Nanobody mutations against an archaeal ribbon-helix-helix protein, step by step

Target, a ribbon-helix-helix protein CopG domain-containing protein from Archaea: MGKTITTRLPDDMVEEIERIAEIEKLDKSSVIRRLLNKAIPEWKLEYSLKLYQDKKVSIGKAAELSSISIWEFMEKLSQHKIPINYNLEDLENDLNLVKNL
Starting binder, a nanobody numbered straight along its chain: QVQLQQSGGGLVQAGGSLRLSCAASGRTESILMMGWFRQAPGKEREFVGGIFWKTGVTTYADSVRGRFTISRDDAKATVYLQMNSLKPEDTAVYYCATLVLRREGDPLFIEQIWGQGTQVTVSS

Predicted complex (target, then binder):
Amino acid sequence: MGKTITTRLPDDMVEEIERIAEIEKLDKSSVIRRLLNKAIPEWKLEYSLKLYQDKKVSIGKAAELSSISIWEFMEKLSQHKIPINYNLEDLENDLNLVKNL
Amino acid sequence: QVQLQQSGGGLVQAGGSLRLSCAASGRTESILMMGWFRQAPGKEREFVGGIFWKTGVTTYADSVRGRFTISRDDAKATVYLQMNSLKPEDTAVYYCATLVLRREGDPLFIEQIWGQGTQVTVSS
Repeated sequence: MGKTITTRLPDDMVEEIERIAEIEKLDKSSVIRRLLNKAIPEWKLEYSLKLYQDKKVSIGKAAELSSISIWEFMEKLSQHKIPINYNLEDLENDLNLVKNL
Repeated sequence: QVQLQQSGGGLVQAGGSLRLSCAASGRTESILMMGWFRQAPGKEREFVGGIFWKTGVTTYADSVRGRFTISRDDAKATVYLQMNSLKPEDTAVYYCATLVLRREGDPLFIEQIWGQGTQVTVSS
């Protein structure tokens, strides 16, 4: 089933949620779930890109954290113009791949 | 610089098979992965499958797993998409894509390069 999380929202945010519910013929809970289902993957990607760019995780770990494939994560690196980094754990693997190509 | 040349495609009846090819030229030693995307009318482009160039390890989207096979000819820098048991919903423009390493000074970047696309139409 699921678990309940309770939070107090600002009045203007509640008004927007109610407006979306009316437009889409959904209850407020369904609106919130749909918005969170969209926002959470975006947050995970942003977080993972930052960690990778800051050299705190490998490409493989970053893809795992963002819950997307390694191809998709590399695509995001390309789109965001983020260079491949060389942290200690990744350097030998990345250099071996480049040297053997 | 890497350039991609696609071949194959066309019209086939449901249940049939097609094989798509994509040949890379230029600085092919920089290739990390090659793979395939597709875009049906009115839909967003979606990943079909790919192959890690050095290891030959493949990955596939759930919608095509078991029906499509990706293979490579390393010497020709060519990737293939064998499509079996085709369904009308497989109708799309199929794009070859590659992820390559590009050096700009000291840092290395990943660049994604696209082929021109080829139409695959599966009739009922």

Every structure here is computed, and where this post speaks of an effect on binding, it means a computer prediction and not a lab measurement.

1. The binder is changed by Leu101→Asn + Glu111→Tyr. What follows for binding is a large predicted impairment, so the starting design stays the best design so far. Both positions are in CDR3. Before the change, binder Leu101 lightly touches target Ile84 and Leu101, and binder Glu111 grazes target Ser78. Afterwards the model no longer settles on a reliable placement, so there are no new contacts to read. Asparagine swaps a greasy side chain for a polar one, which may suit target Ile84 and Leu101 poorly, but the pair can't be split.

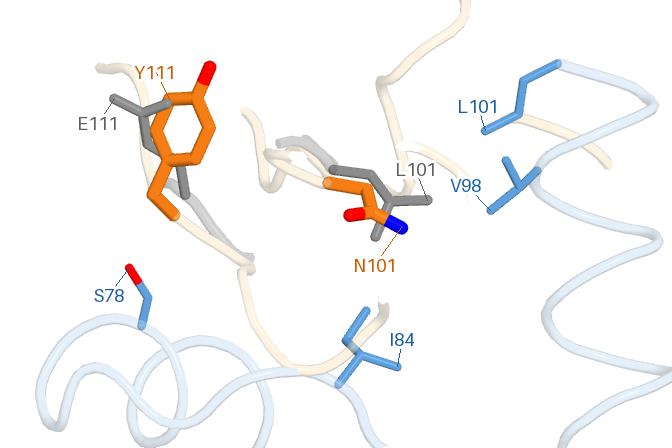
Leu101→Asn and Glu111→Tyr, laid onto the earlier design's pose, with the old side chains in gray, the new ones in orange and target residues Ser78, Ile84, Val98 and Leu101 in blue. In every panel, a dashed line is a polar contact in that particular model; a bond that most other predictions lack is treated as absent in the text.

2. Predicted binding change for Phe109→Thr + Ile110→Leu: a large decrease. The best design so far is unchanged. In CDR3, binder Phe109 lies against target Lys81, Ile82 and Pro83. Its neighbor Ile110 packs against target Met74, Ser78 and Ile84, and its backbone hydrogen-bonds to Ser78. With both mutations in, the predicted complex again has no dependable pose. Threonine is much smaller than phenylalanine and has no ring, so lost packing at 109 is a plausible reason. Leucine is still greasy, but its share of the damage is unknown.

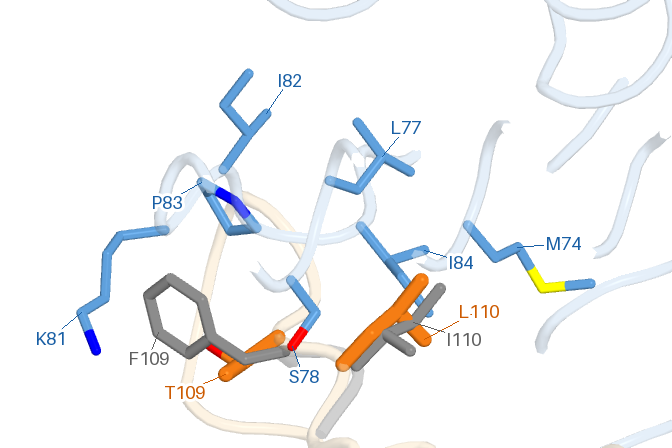
Phe109→Thr and Ile110→Leu, laid onto the earlier design's pose, near target residues Met74, Leu77, Ser78, Lys81, Ile82, Pro83 and Ile84.

3. Glu29→Ser + Gln112→Ser on the target: probable improvement, by prediction. Both mutations are carried forward. Binder Glu29, in CDR1, only brushes target Leu101, and as serine it has no lasting contact. Binder Gln112, in CDR3, packs against target Glu75; Ser112 still does and adds a hydrogen bond to it. A small polar side chain next to a charged one is reasonable chemistry, so that bond may help, though the two mutations were not tested apart.

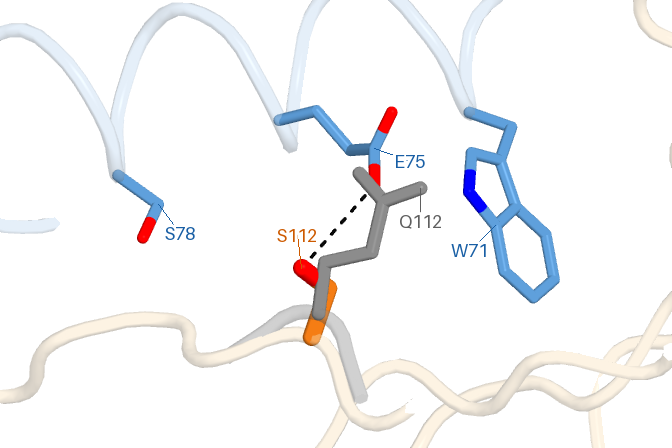
Gln112→Ser beside target residues Trp71, Glu75 and Ser78.

4. The binder is changed by Asp106→Gly + Phe109→Tyr. What follows for binding is no clear net effect, as predicted, and the best design so far is kept. Binder Asp106, in CDR3, has no steady target contact before or after. Tyr109 covers the same target residues as Phe109 did: Lys81, Ile82 and Pro83. Elsewhere, binder Phe47 lets go of target Ser69. Tyrosine keeps the aromatic ring, which probably explains why the packing at 109 survives.

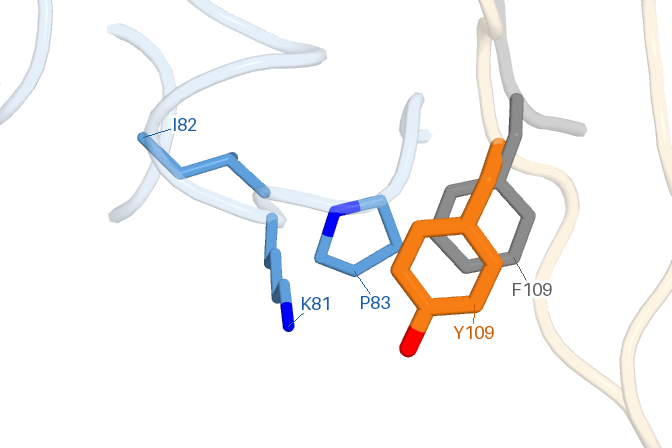
Phe109→Tyr against target residues Lys81, Ile82 and Pro83.

5. Predicted binding change for Leu32→Lys + Phe52→Leu: a decrease. Neither mutation is kept. Binder Leu32, in CDR1, packs on target Met74; Lys32 gives that up for a salt bridge with target Glu92. Binder Phe52, in CDR2, touches target Ile70 and Leu95, and Leu52 holds only Leu95. Binder Met33 gains Met74 and binder Trp114 gains Glu75, while binder Ser112 loses Glu75. The new charge pair may not repay the greasy contacts given up, but that is a guess about two mutations at once.

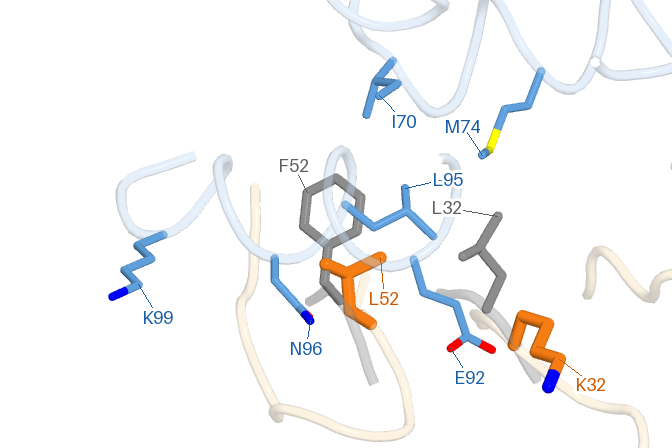
Leu32→Lys and Phe52→Leu near target residues Ile70, Met74, Glu92, Leu95, Asn96 and Lys99.

6. Leu32→Tyr + Thr98→His on the target: probable impairment, according to the prediction. The best design so far stands. Tyr32 leaves target Met74 and packs instead on target Leu88, Leu91, Glu92 and Leu95. In CDR3, binder Thr98 has a slight touch on target Trp71, which His98 loses. Binder Phe47 also drops target Ser69. Position 32 now reaches more residues than before, so the contacts alone don't account for the result. Perhaps Met74 is simply the better partner.

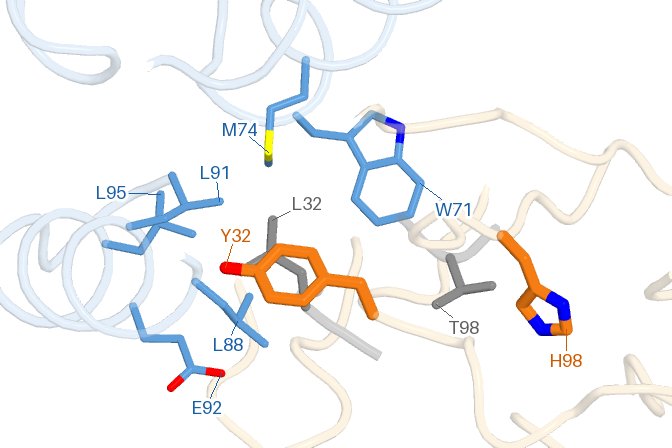
Leu32→Tyr and Thr98→His near target residues Trp71, Met74, Leu88, Leu91, Glu92 and Leu95.

7. The binder is changed by Phe109→Tyr + Ser112→Asp. What follows for binding is a predicted impairment, and neither mutation is carried forward. Tyr109 once more keeps the packing on target Lys81, Ile82 and Pro83. At 112, serine's hydrogen bond to target Glu75 is replaced by an aspartate close to that glutamate. Two negative charges repel, which is the likeliest reason here. Binder Leu32 also loses target Met74, and binder Phe47 loses target Ser69.

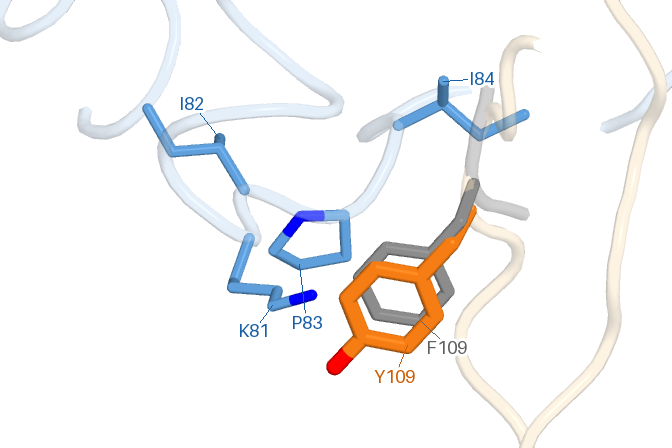
Phe109→Tyr near target residues Lys81, Ile82, Pro83 and Ile84.

8. Predicted binding change for Glu111→Asp + Ser112→Gly: a large decrease. The best design so far remains in place. Before the change, binder Glu111 just grazes target Ser78, and binder Ser112 packs on and hydrogen-bonds to target Glu75. Afterwards the prediction offers no trustworthy pose. Glycine has no side chain with which to replace serine's hydrogen bond, which may contribute. Asp111 keeps the charge on a shorter side chain, and its part can't be separated.

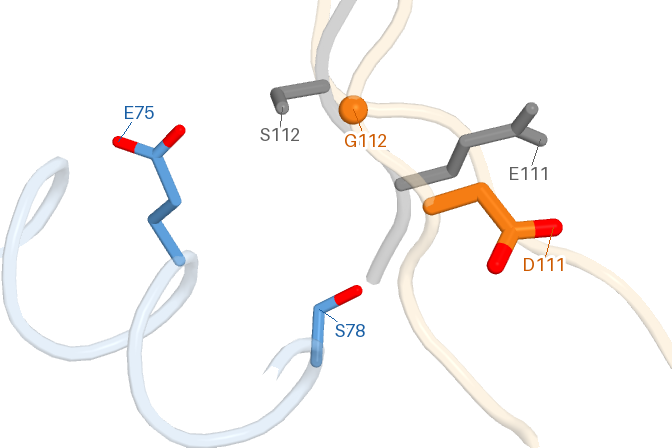
Glu111→Asp and Ser112→Gly beside target residues Glu75 and Ser78.

9. Ala97→Val + Pro107→Lys on the target: probable improvement, again as a prediction. Both mutations join the best design so far. These CDR3 residues keep their partners: Val97 packs on target Trp71 as Ala97 did, and Lys107 stays on target Pro83. Around them, binder Met33 gains target Met74, binder Phe37 gains Glu75, and the backbone of binder Met34 hydrogen-bonds to Trp71. Against that, binder Phe47 loses Ser69 and binder Ser112 loses Glu75. Valine offers Trp71 a little more greasy surface than alanine, which may help, but lysine's share is unknown.

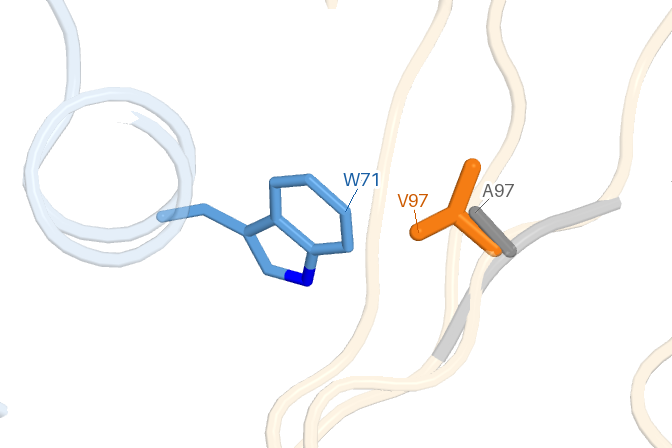
Ala97→Val beside target residue Trp71, with the old binder laid onto the new pose.

10. The binder is changed by Met34→Leu + Leu108→Ile. What follows for binding is a predicted impairment, so both are dropped. In CDR1, position 34 loses its backbone hydrogen bond to target Trp71 and keeps only a faint touch. In CDR3, Ile108 holds on to the backbone-to-backbone hydrogen bond with target Ile84 and the packing there. Losses spread further: binder Phe37 leaves Glu75, binder Phe52 leaves Trp71, and the salt bridge from binder Glu44 to target Lys38 goes. The decline probably reflects these scattered losses more than anything at 108.

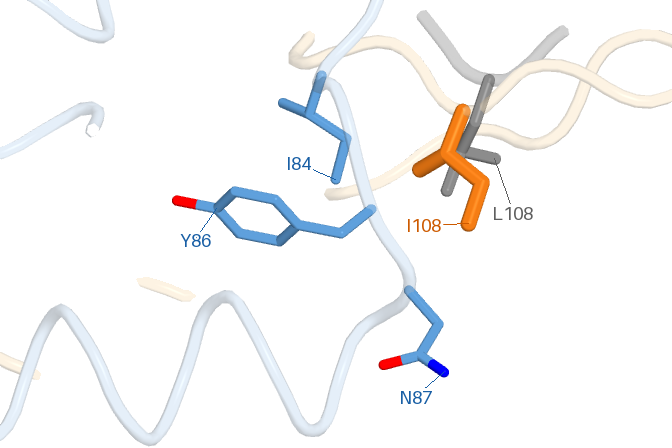
Leu108→Ile near target residues Ile84, Tyr86 and Asn87.

11. Predicted binding change for Met33→Gly + Phe109→Tyr: an increase. Both are carried forward. Binder Met33, in CDR1, packs on target Trp71 and Met74; Gly33 scarcely meets Trp71. Tyr109 retains target Lys81, Ile82 and Pro83. Binder Thr59 gains target Ser69, while the backbone hydrogen bond from binder Met34 to Trp71 disappears, so that bond is evidently not essential in the model. On paper contact is lost, and the list doesn't explain the gain. Glycine's small size may ease crowding near Trp71, but this is only a possibility.

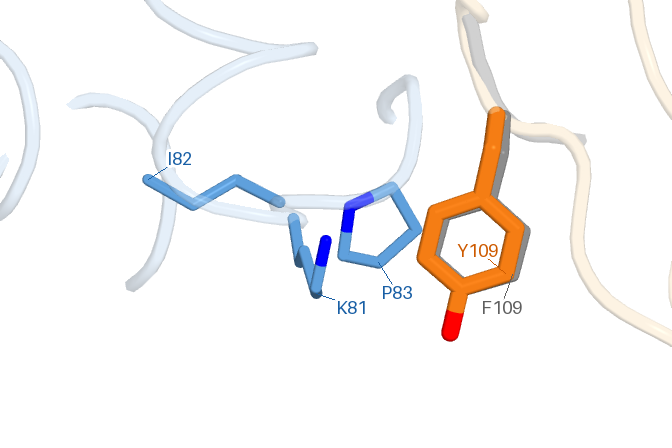
Phe109→Tyr against target residues Lys81, Ile82 and Pro83, with the old binder laid onto the new pose.

12. Ile110→Gly + Ser112→Thr on the target: probable impairment, and a large one by prediction. The best design so far is untouched. Gly110 keeps its backbone hydrogen bond to target Ser78 but loses all packing on target Met74, Ser78 and Ile84. Ser112 had been making two hydrogen bonds to Ser78, one of them from its backbone; Thr112 has neither and packs on Glu75. Binder Phe37 trades Glu75 for Glu72, and binder Phe47 gains Ser69, but Leu32–Met74 and Glu44–Lys38 are lost. Removing a greasy side chain from a greasy pocket is a likely part of the cause.

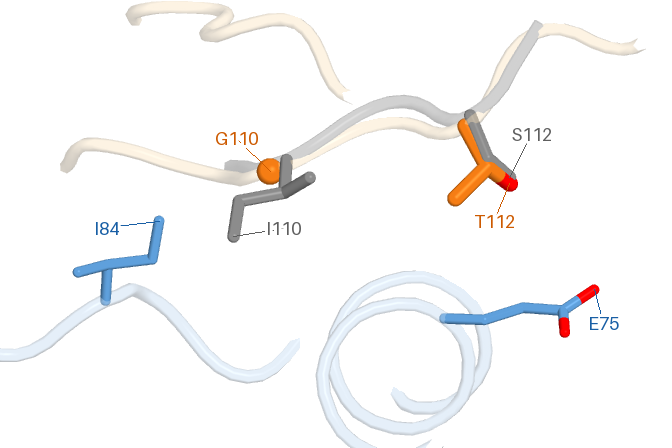
Ile110→Gly and Ser112→Thr near target residues Glu75 and Ile84, with the old binder laid onto the new pose.

13. The binder is changed by Val97→Ala + Ser112→Gln. What follows for binding is a large predicted impairment. Both mutations restore residues of the starting design, and neither is kept. Ala97 only skims target Trp71, and Gln112 swaps both hydrogen bonds to target Ser78 for packing on Glu75. Binder Leu32 gains target Leu91, but Glu44–Lys38, the backbone hydrogen bond from binder Ile51 to Trp71, and the packing of binder Thr59 on Trp71 all go. Alanine's smaller side chain may leave Trp71 less well covered.

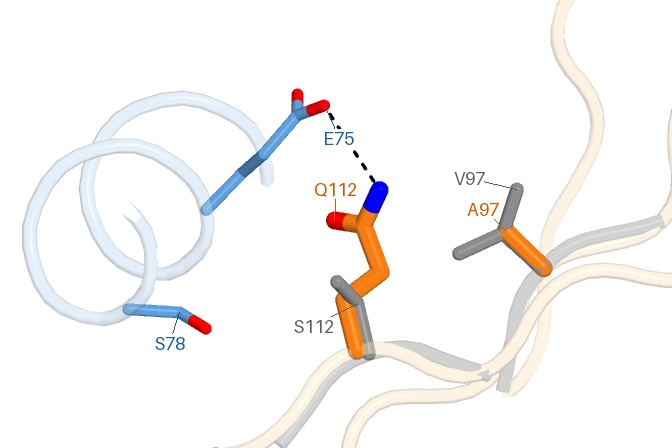
Val97→Ala and Ser112→Gln near target residues Glu75 and Ser78, with the old binder laid onto the new pose.

14. Predicted binding change for Met34→Ile + Leu108→Tyr: none to speak of. The best design so far stays. Ile34 touches target Trp71 as lightly as Met34 did. Tyr108 keeps the backbone-to-backbone hydrogen bond and packing with target Ile84, but lets go of target Tyr86. Binder Thr59 loses target Ser69. The main anchor at 108 is a backbone one, which may be why a different side chain is tolerated.

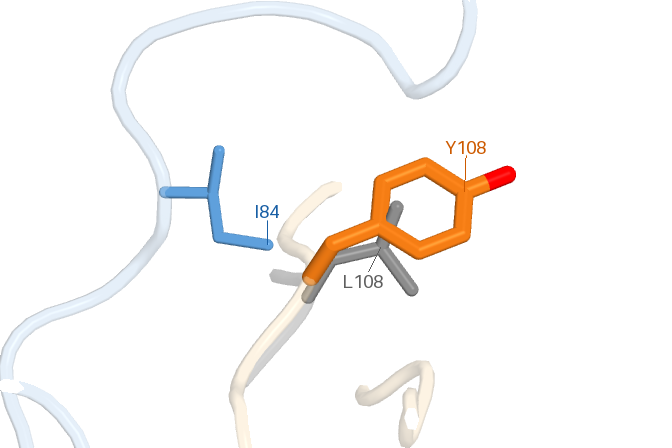
Leu108→Tyr beside target residue Ile84, with the old binder laid onto the new pose.

15. Gly35→Arg + Asp106→Arg on the target: probable impairment, as predicted, and neither is carried forward. Arg35, in CDR1, packs on target Trp71, where glycine had only a slight touch. Arg106 finds no steady partner, just like Asp106. Binder Ser112 gains a hydrogen bond to Glu75, but binder Leu32 loses Met74 and binder Phe37 loses both Trp71 and Glu75. A large charged side chain at 35 may push its greasy neighbors aside, though Arg106 can't be ruled out.

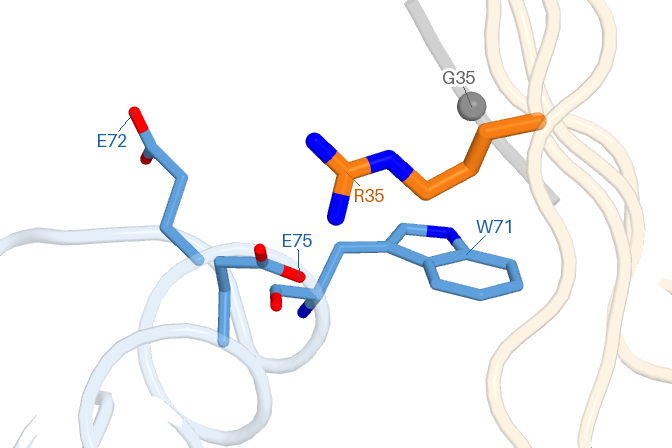
Gly35→Arg near target residues Trp71, Glu72 and Glu75.

16. The binder is changed by Gly50→Ser + Ile51→Thr. What follows for binding is a predicted impairment, and the best design so far holds. In CDR2, Ser50 gains packing on target Trp71, while Thr51 loses the backbone hydrogen bond that Ile51 made to it. Binder Leu32 also leaves Met74, Phe52 leaves Ile70 and Thr59 leaves Ser69. One contact gained against several lost fits the direction, without saying which mutation is responsible.

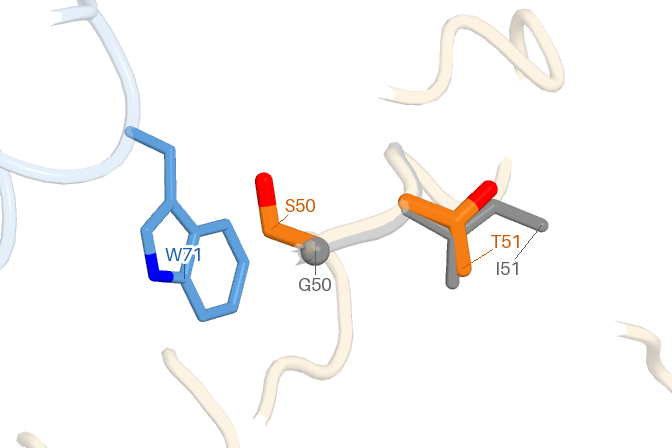
Gly50→Ser and Ile51→Thr beside target residue Trp71, with the old binder laid onto the new pose.

17. Predicted binding change for Leu99→Pro + Ile110→Asp: a large decrease. Both are rejected. In CDR3, Pro99 keeps target Trp71 and Met74 but loses Glu75. Asp110 keeps its backbone hydrogen bond to Ser78 and some packing there, but loses Met74 and Ile84. Binder Leu32 moves from Met74 to Leu88, Phe47 gains Ser69 and Thr55 gains Asn96, while Phe37–Trp71 and Glu44–Lys38 are lost. A negative charge is a poor match for greasy Met74 and Ile84, which likely accounts for some of the drop.

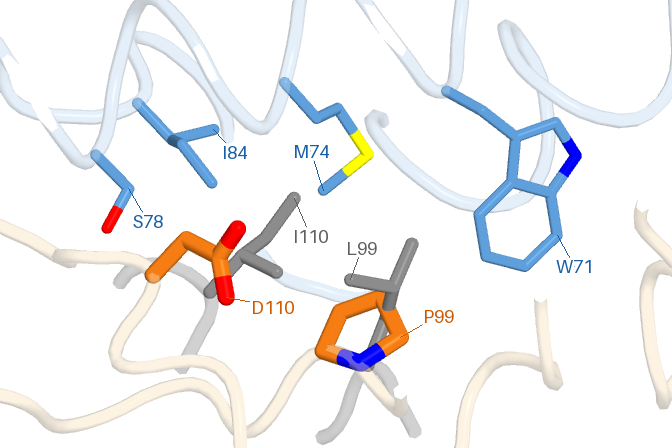
Leu99→Pro and Ile110→Asp near target residues Trp71, Met74, Ser78 and Ile84, with the old binder laid onto the new pose.

The overall best is therefore the design from step 11, with Glu29→Ser, Met33→Gly, Ala97→Val, Pro107→Lys, Phe109→Tyr and Gln112→Ser. It is predicted to bind far better than the start, with moderate confidence in its interface.

Final binder: QVQLQQSGGGLVQAGGSLRLSCAASGRTSSILGMGWFRQAPGKEREFVGGIFWKTGVTTYADSVRGRFTISRDDAKATVYLQMNSLKPEDTAVYYCVTLVLRREGDKLYIESIWGQGTQVTVSS

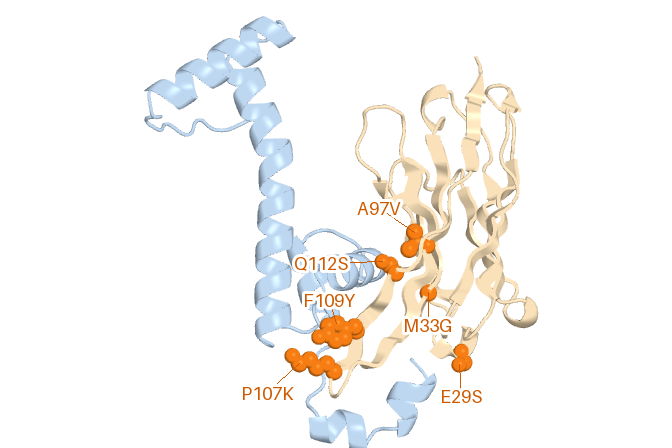
The whole final complex, with the target in pale blue, the binder in pale orange and the side chains that differ from the start as orange spheres.

What does this target want from a binder? The predictions favor a greasy surface around target Trp71, Met74 and Ile84, framed by a few polar contacts. Keep isoleucine at 110: leucine, glycine and aspartate all came in pairs with large predicted losses. Keep an aromatic ring at 109, where tyrosine holds the same contacts as phenylalanine. Leucine at 32 and phenylalanine at 52 look worth keeping, and valine at 97 suits Trp71.

At 112, serine is favored. Asp, Gly, Thr and Gln all appeared in losing pairs, and a negative charge near target Glu75 is the clearest thing to avoid. Leave Glu111 alone too, since both pairs that changed it lost their pose. Glu44 is worth keeping for its salt bridge to target Lys38, which went missing in several weaker variants. Near Trp71, glycine at 33 belongs to the best design, and changes at 35, 50 and 51 came with losses. Position 108 relies on its backbone bond to Ile84 and tolerates some variety, while 106 makes no steady contact. As nearly every step changed two residues, treat these as leads to test one at a time.